# Nanobody mutations against a DUF4296 domain-containing protein

The target is a DUF4296 domain-containing protein from Cytophagaceae: MRFYIIILLLACWGCSDSKPSNRLPEDQMAEILADIHLDEGKISALNIVSADTSVILYNQLERATLKRHGVDSTSFAKSFASYVQEPQDFIDLYKRVNAALAKKQLLKK

The starting nanobody, numbered sequentially: EVQLVESGGGLVQPGGSLRLSCAASGSTIYISKMAWYRQAPGKGRELVAGITTSGITNYADSVKGRFTISRDNAKNTLYLQMNSLRPEDTAVYYCAFRSRPPYDPYYYYYWGQGTLVTVSS

This is the structural model for those sequences.
């Protein structure tokens, strides 16, 4: 399964100091994100009618995944945002995410 | 800030087809899921189809086999191909993106203004 991200790139105003001092390592980020994407597949299969219910469940599953990895939600959000705001960093991260996803899905064969 | 604009609605006869589009514009954001919802008169807004960032699609049972969700990453555009339309498909169709503000641990849905689809002879 190939992963593609829609990024709307406009001029970034005042983003020069967006990186946190203790940014999560790329490999740790990639493992967490791969698990989140797998969990989202399970939620999507439920075809939840209500948008409000769907987003509540998604947020709860992400929080549970972060807890399993021993990572604080605010720290994760700050780290993730720093990758998103640097296009090359995000591309490199998602190469690892896609590799982790492919491995996890192949192990199910 | 992301703005979502739907287009492609209109009046069509039963059995006909329409293709809805949703164009996104705004600042750089991560979008975890894109979806179409619809709201018929006097009813709540309900899921039609969704597509996740990883490409997983899902459909409401009432549209499965007739509607196809897709996206064009080069154009930042979401599509809904609607075939074999029925009078009960009459609704306002909304584009929705699931995303979170920078540094916020919570995801929210962001909505377009909607496009009306009327299926009537």
């Amino acid at each position: 399964m190939r992963f593609y991200i829609i990024i709307l790139l406009l001029a970034c105003w005042g983003c020069s100091d967006s990186k946190p001092s203790n940014r999560l390592p790329e490999d740790q980020m990639a493992e967490i994100l791969a698990d989140i994407h797998l969990d989202e597949g399970k939620i999507s299969a439920l075809n939840i009618v209500s948008a409000d219910t769907s987003v509540i469940l998604y947020n709860q599953l992400e929080r549970a995944t972060l807890k399993r990895h021993g990572v604080d939600s605010t720290s994760f959000a700050k780290s993730f945002a720093s990758y998103v705001q640097e296009p090359q960093d995000f591309i490199d991260l998602y190469k690892r995410v896609n590799a982790a996803l492919a491995k996890k899905q192949l192990l199910k064969k | 800030e992301v703005q979502l604009v739907e287009s492609g609605g209109g009046l069509v006869q039963p059995g006909g087809s329409l293709r809805l589009s949703c164009a996104a514009s705004g600042s750089t954001i991560y979008i975890s899921k894109m979806a179409w919802y619809r709201q018929a008169p006097g009813k709540g807004r309900e899921l039609v189809a969704g597509i996740t960032t990883s490409g997983i699609t899902n459909y409401a049972d009432s549209v499965k086999g007739r509607f196809t969700i897709s996206r064009d990453n080069a154009k930042n555009t979401l599509y809904l191909q609607m075939n074999s339309l029925r009078p009960e498909d009459t609704a306002v169709y909304y584009c929705a993106f699931r995303s979170r503000p920078p540094y916020d641990p919570y995801y929210y849905y962001y909505w377009g203004q909607g496009t009306l689809v009327t299926v009537s002879s």

Every structure and outcome here is a model's prediction, not an experimental result.

1. The first mutant is P102V+Y109R, in the binder's CDR3. P102 has no stable contact, while Y109 rests on target A51 and V55. Put simply, the pair is predicted to make the binder stick much less tightly. No reliable pose emerges. Arginine may suit that nonpolar patch poorly, though losing proline's rigidity could also matter.

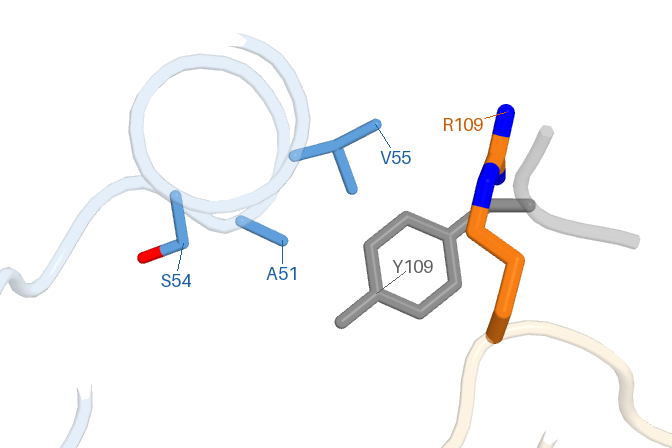
Y109R beside target A51, S54 and V55, with the old side chain gray, the new one orange and the target blue. The close-ups each come from a single predicted structure, whose polar contacts are dashed; the text goes by what most predictions agree on, which may be fewer bonds.

2. In S27I+Y107H, CDR1's S27 grazes target L10, and CDR3's Y107 lies against target Y58 while its backbone hydrogen-bonds to target N59. Per the model, recognition is probably severely impaired. The binder cannot be placed confidently. A smaller, more polar ring may cover target Y58 poorly, but neither mutation is isolated.

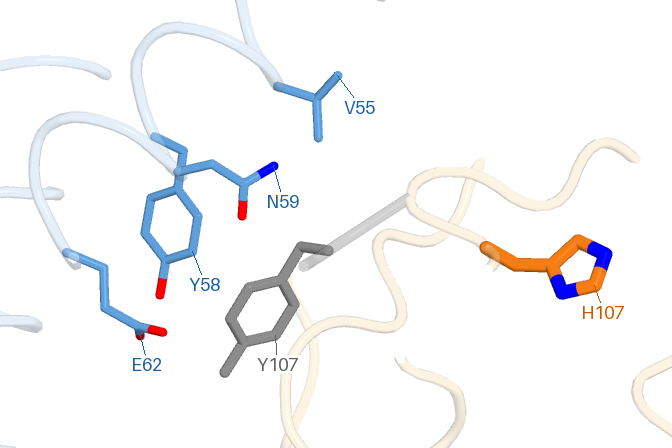
Y107H, overlaid on the incumbent's pose, near target Y58 and N59.

3. S54L changes a CDR2 serine that touches target F3. Carrying it, the binder is predicted to bind better than the starting design. The leucine meets target H37 and L101, probably burying nonpolar surface beyond serine's reach. This mutant becomes the incumbent, the design that subsequent mutations build on.

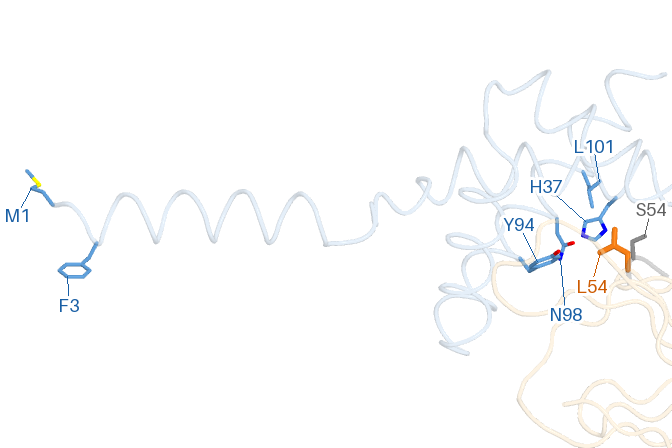
S54L among target F3, H37 and L101.

4. T28I+Y107I alters CDR1's T28, currently without a steady partner, and Y107, which contacts target Y58 and N59. The pair is expected to loosen binding greatly. No dependable pose results. Both mutants replacing Y107 have fared badly, hinting that its broad ring matters, although each carries a second mutation.

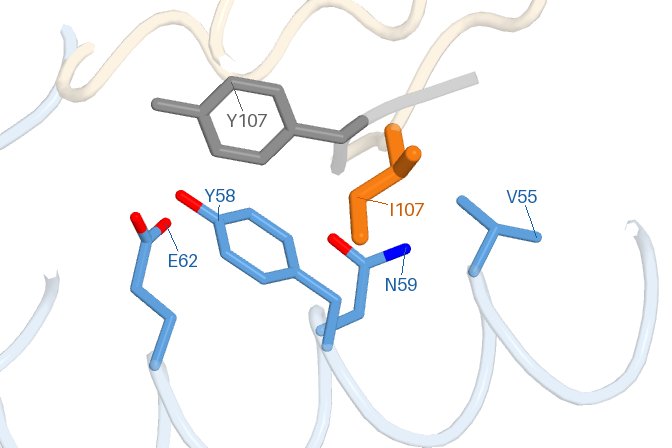
Y107I, overlaid on the incumbent's pose, near target Y58 and N59.

5. I31V+T53S trims CDR1's I31, which has no lasting contact, and CDR2's T53, which leans on target H37. Per the model, this probably enhances recognition. V31 brushes target I6, and S53 forms a backbone-to-backbone hydrogen bond with target I5. Smaller side chains may let this target segment approach more closely. Both mutations enter the incumbent.

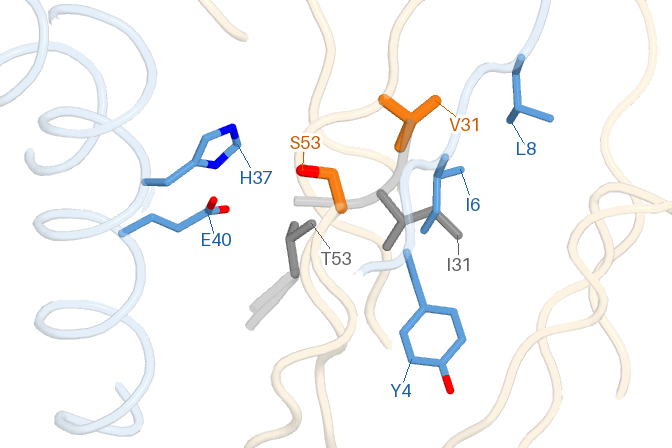
T53S and I31V near target Y4, I6 and H37.

6. F97I+Y108R changes two CDR3 aromatics: F97 makes no consistent target contact, and Y108 skims target V55. With these mutations, modelled binding is worse than the incumbent's. Their own contacts stay the same, but the binder shifts. T28 and V31 gain hydrophobic contacts, while Y30 loses target F80 and R100 loses target A77. The aromatics may support the loop's shape.

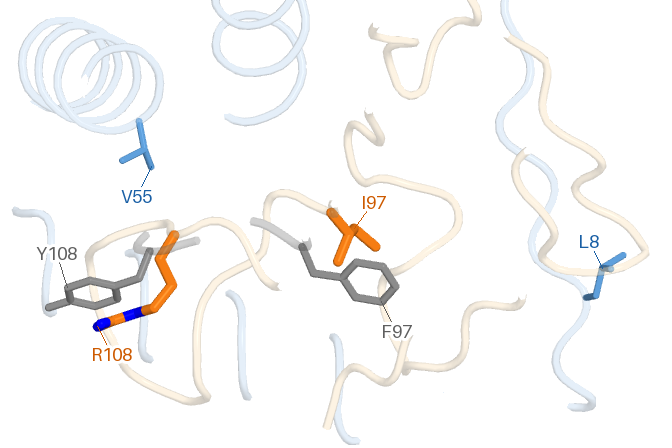
Y108R and F97I, with target L8 and V55.

7. Y109K replaces the binder tyrosine covering target A51 and V55. Put simply, the predicted grip is far weaker. No credible pose is found. Here the mutation stands alone, and it echoes the mutant containing Y109R: a flexible, positively charged side chain seems a poor substitute for a ring on this nonpolar surface.

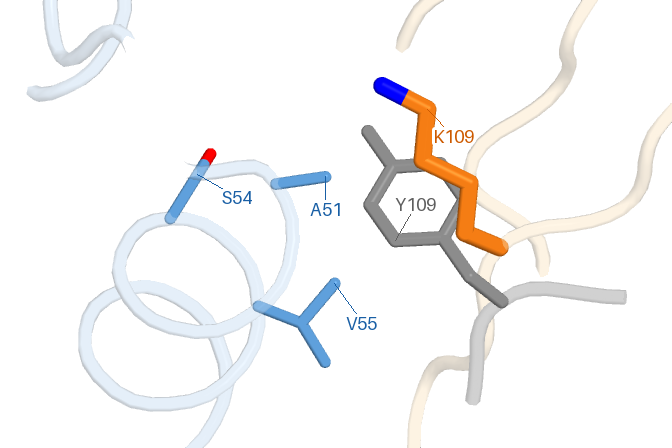
Y109K beside target A51, S54 and V55.

8. Y30I changes the CDR1 tyrosine nestled against target F80, V84 and F90. The model suggests that it impairs recognition. Isoleucine keeps target F80 and V84 but loses F90, and new contacts from the binder's L54 and R98 do not compensate. Spanning this hydrophobic cluster apparently takes a larger side chain.

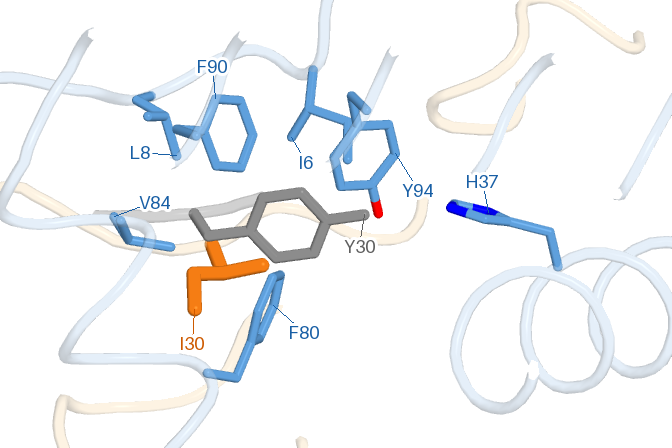
Y30I facing target F80, V84 and F90.

9. In CDR3's R100L+Y106D, R100 forms a salt bridge with target E62 and touches target A77, while Y106 rests on target N59. Carrying both, the binder is expected to bind far worse than the incumbent. L100 meets target F80, D106 finds no steady partner, and the pose moves, separating Y103 from target K78 and A81. The lost salt bridge is one plausible cause.

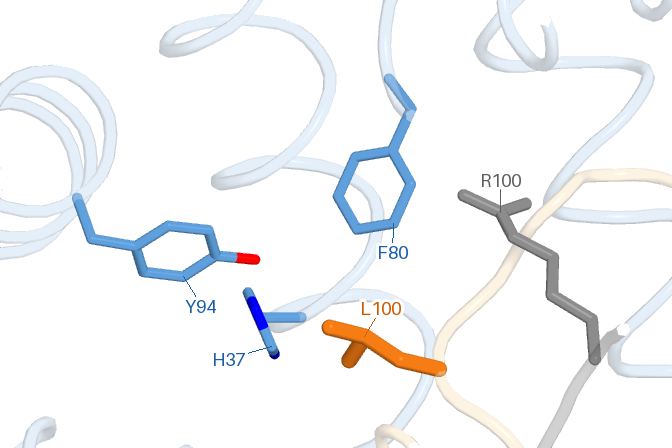
R100L near target H37, F80 and Y94, with the old binder overlaid on the new pose.

10. I29M alters a CDR1 residue that only brushes target I7 and L8. The binder is predicted to stick about as tightly as before. Methionine makes no persistent contact, so those glancing touches probably contribute little. The incumbent keeps I29.

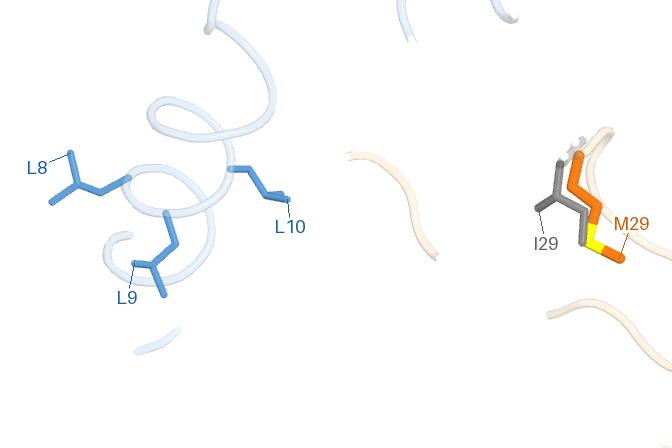
I29M near target L8, L9 and L10.

11. Y30I+N58D combines the earlier CDR1 mutation with one in CDR2. Y30 covers target F80, V84 and F90, and N58 hydrogen-bonds to target N47 and the backbone of target S44. Per the model, recognition probably suffers greatly. I30 again misses target F90, D58 loses both hydrogen bonds, and the binder shifts, detaching framework L47 from target residues 47 to 49. The loss exceeds that of Y30I alone, plausibly because aspartate lacks asparagine's hydrogen-bond donor.

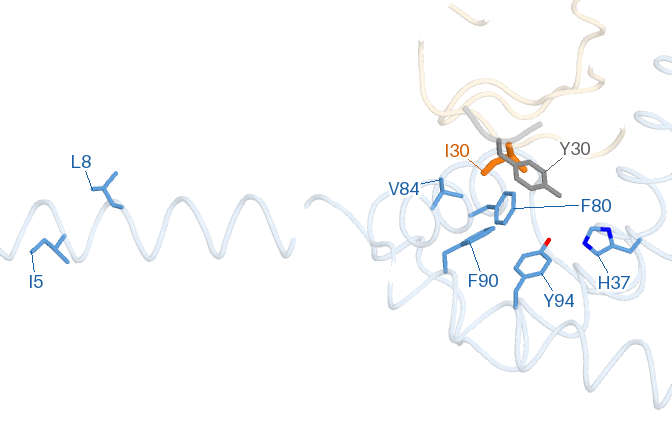
Y30I facing target F80, V84 and F90.

12. R100D reverses the charge of the binder residue that pairs with target E62 and touches target A77. With it, computed binding falls far below the incumbent's. The model settles on no clear pose. Aspartate probably trades attraction to target E62 for repulsion, and with the R100L mutant this argues for keeping the positive charge.

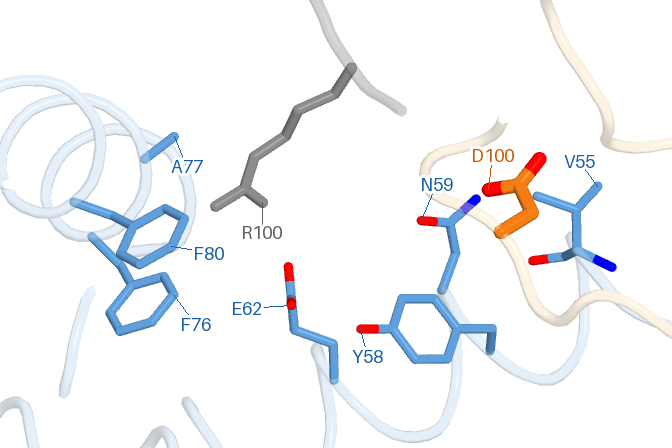
R100D, overlaid on the incumbent's pose, near target E62 and A77.

13. S53T+L54S restores the starting CDR2. S53 shares a backbone hydrogen bond with target I5, and L54 sits against target H37. Put simply, the reversal is predicted to weaken binding sharply. Neither restored residue holds a stable contact. This fits the earlier benefit of leucine, and shows that V31 cannot sustain the gains by itself.

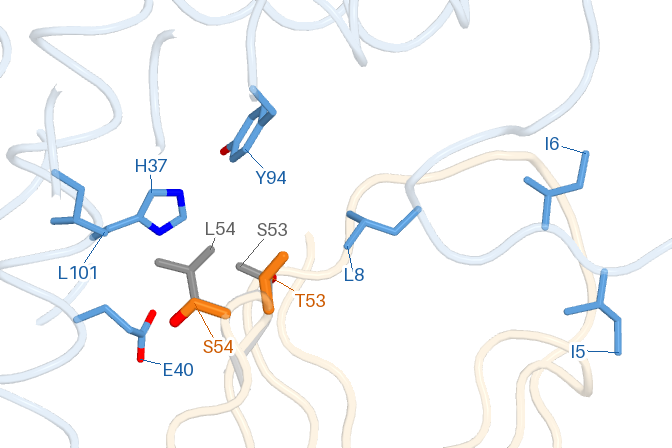
S53T and L54S near target I5, H37 and L101.

14. Y106E+Y109W replaces two CDR3 tyrosines, Y106 on target N59 and Y109 on target A51 and V55. Per the model, the pair probably improves recognition. E106 hydrogen-bonds to target N59 and forms a salt bridge with target R63, perhaps reaching where the shorter aspartate could not. W109 keeps the nonpolar contacts and adds hydrogen bonds to target S54 and the A51 backbone. Either mutation could drive the gain, and both join the incumbent.

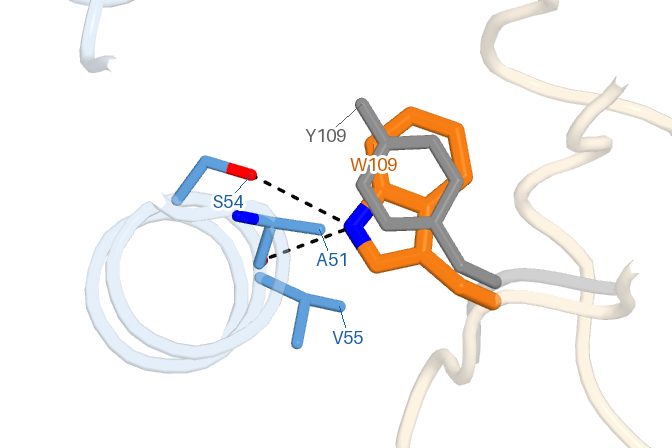
Y109W beside target A51, S54 and V55.

15. In S32L+Y103F, CDR1's S32 lightly touches target E40 and Y58, and CDR3's Y103 lies along target K78. So mutated, the binder is predicted to bind far worse than the incumbent. F103 keeps target K78 and adds A81, but L32 finds no partner. Elsewhere some contacts form, while Y30 loses target F90, Y59 its bond to target N47, and R100 target A77. Leucine's bulk may disturb the surrounding loops.

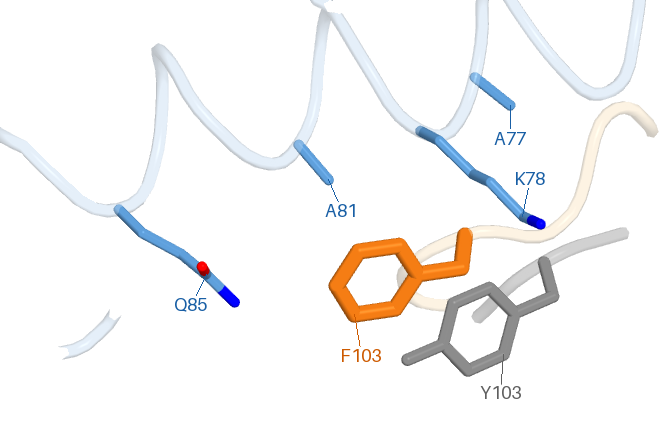
Y103F near target K78, A81 and Q85.

16. Y30R puts a charge in place of the binder ring that spans target F80, V84 and F90. The expected result is a much looser hold. Arginine engages none of them, the pose changes, and T28 leaves target L9. The cluster seems to tolerate charge even less than it does the smaller isoleucine.

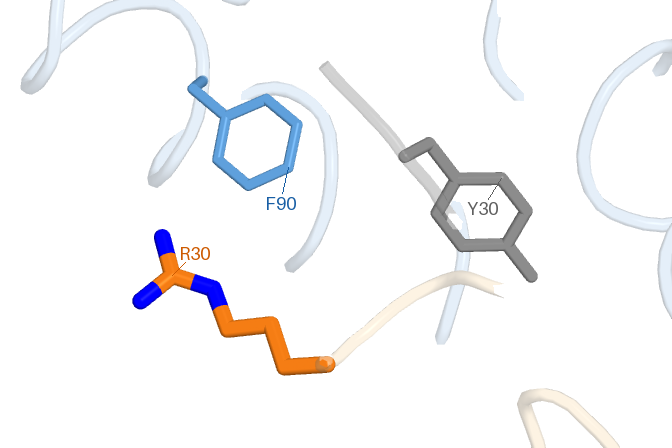
Y30R near target F90, with the old binder overlaid on the new pose.

17. S27L changes a CDR1 serine that now has no regular target contact. In the model, it probably damages recognition badly. Leucine gains no partner, and neighboring T28 loses target L9. The contacts do not explain so large a drop.

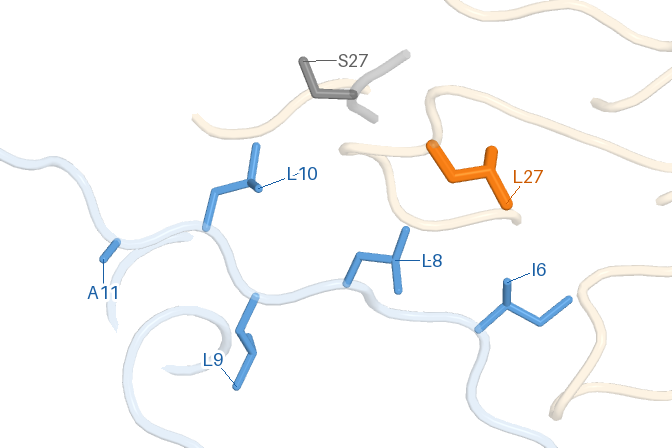
S27L near target L8, L9 and L10.

18. T52E+R98S alters two binder residues that meet target E40. CDR2's T52 rests against it, while CDR3's R98 forms a salt bridge with it and touches target V55 and Y58. Carrying these, the binder is computed to bind far worse than the incumbent. Its placement becomes uncertain. Removing a positive partner while adding a negative neighbor probably makes the approach to target E40 unfavorable.

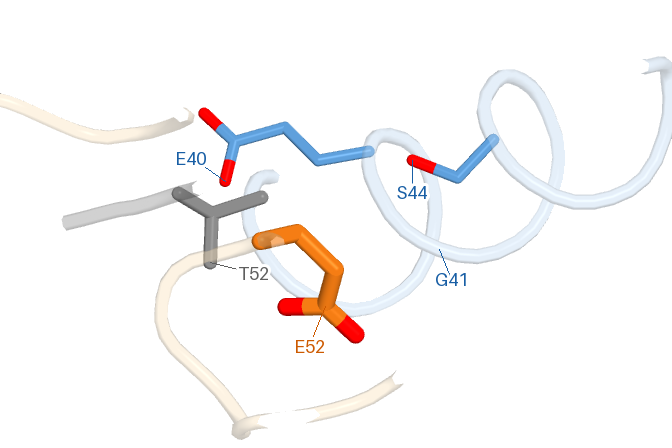
T52E beside target E40, G41 and S44.

19. In S32T+Y59D, S32 grazes target E40 and Y58, and the backbone of CDR2's Y59 hydrogen-bonds to target N47. Put simply, the binder is predicted to stick less tightly. Both positions keep their contacts, Y107 gains contacts with target N59 and E62, and T28 loses target L9. These changes offer no clear explanation.

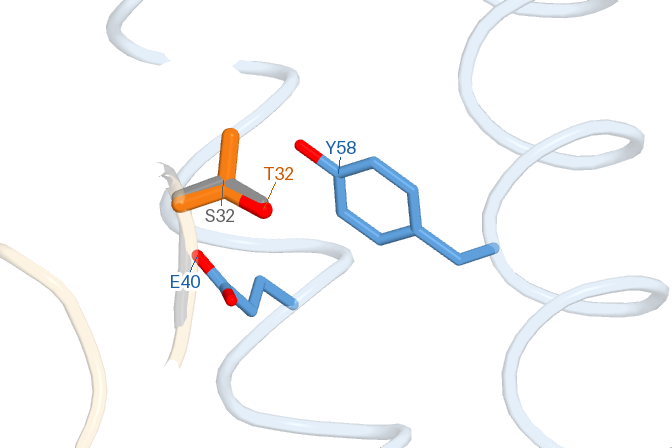
S32T beside target E40 and Y58.

The best design is mutant 14, which carries I31V+T53S+S54L+Y106E+Y109W. It is predicted to bind far better than the starting nanobody, with a confidently modelled interface.

Its sequence is: EVQLVESGGGLVQPGGSLRLSCAASGSTIYVSKMAWYRQAPGKGRELVAGITSLGITNYADSVKGRFTISRDNAKNTLYLQMNSLRPEDTAVYYCAFRSRPPYDPEYYWYWGQGTLVTVSS

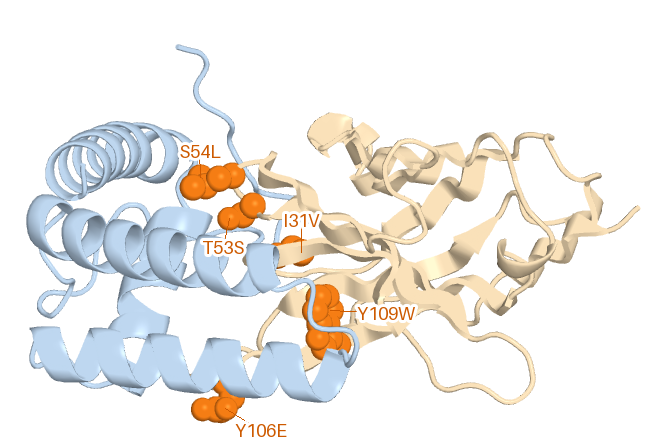
The final complex, with the target pale blue, the binder pale orange and the mutated side chains as orange spheres.

What does this target want from a binder? The predictions favor large aromatics on its nonpolar surfaces: Y30 on target F80, V84 and F90, W109 on target A51 and V55, and probably Y107 on target Y58. They favor leucine at binder position 54 near target H37, alongside the smaller S53 and V31. They also favor complementary charges, with R98 facing target E40, R100 facing target E62 and E106 facing target R63. The binder's N58 supplies an amide to target S44 and N47, beside the contacts that framework L47 makes with target residues 47 to 49.

The predictions disfavor positive charge at binder positions 30 and 109, a smaller side chain at 30, and acids at 58, 100 and possibly 52. Bulkier residues at 27 and perhaps 32 also look risky, although these positions make little direct contact. Preferences drawn only from double mutants remain the least certain.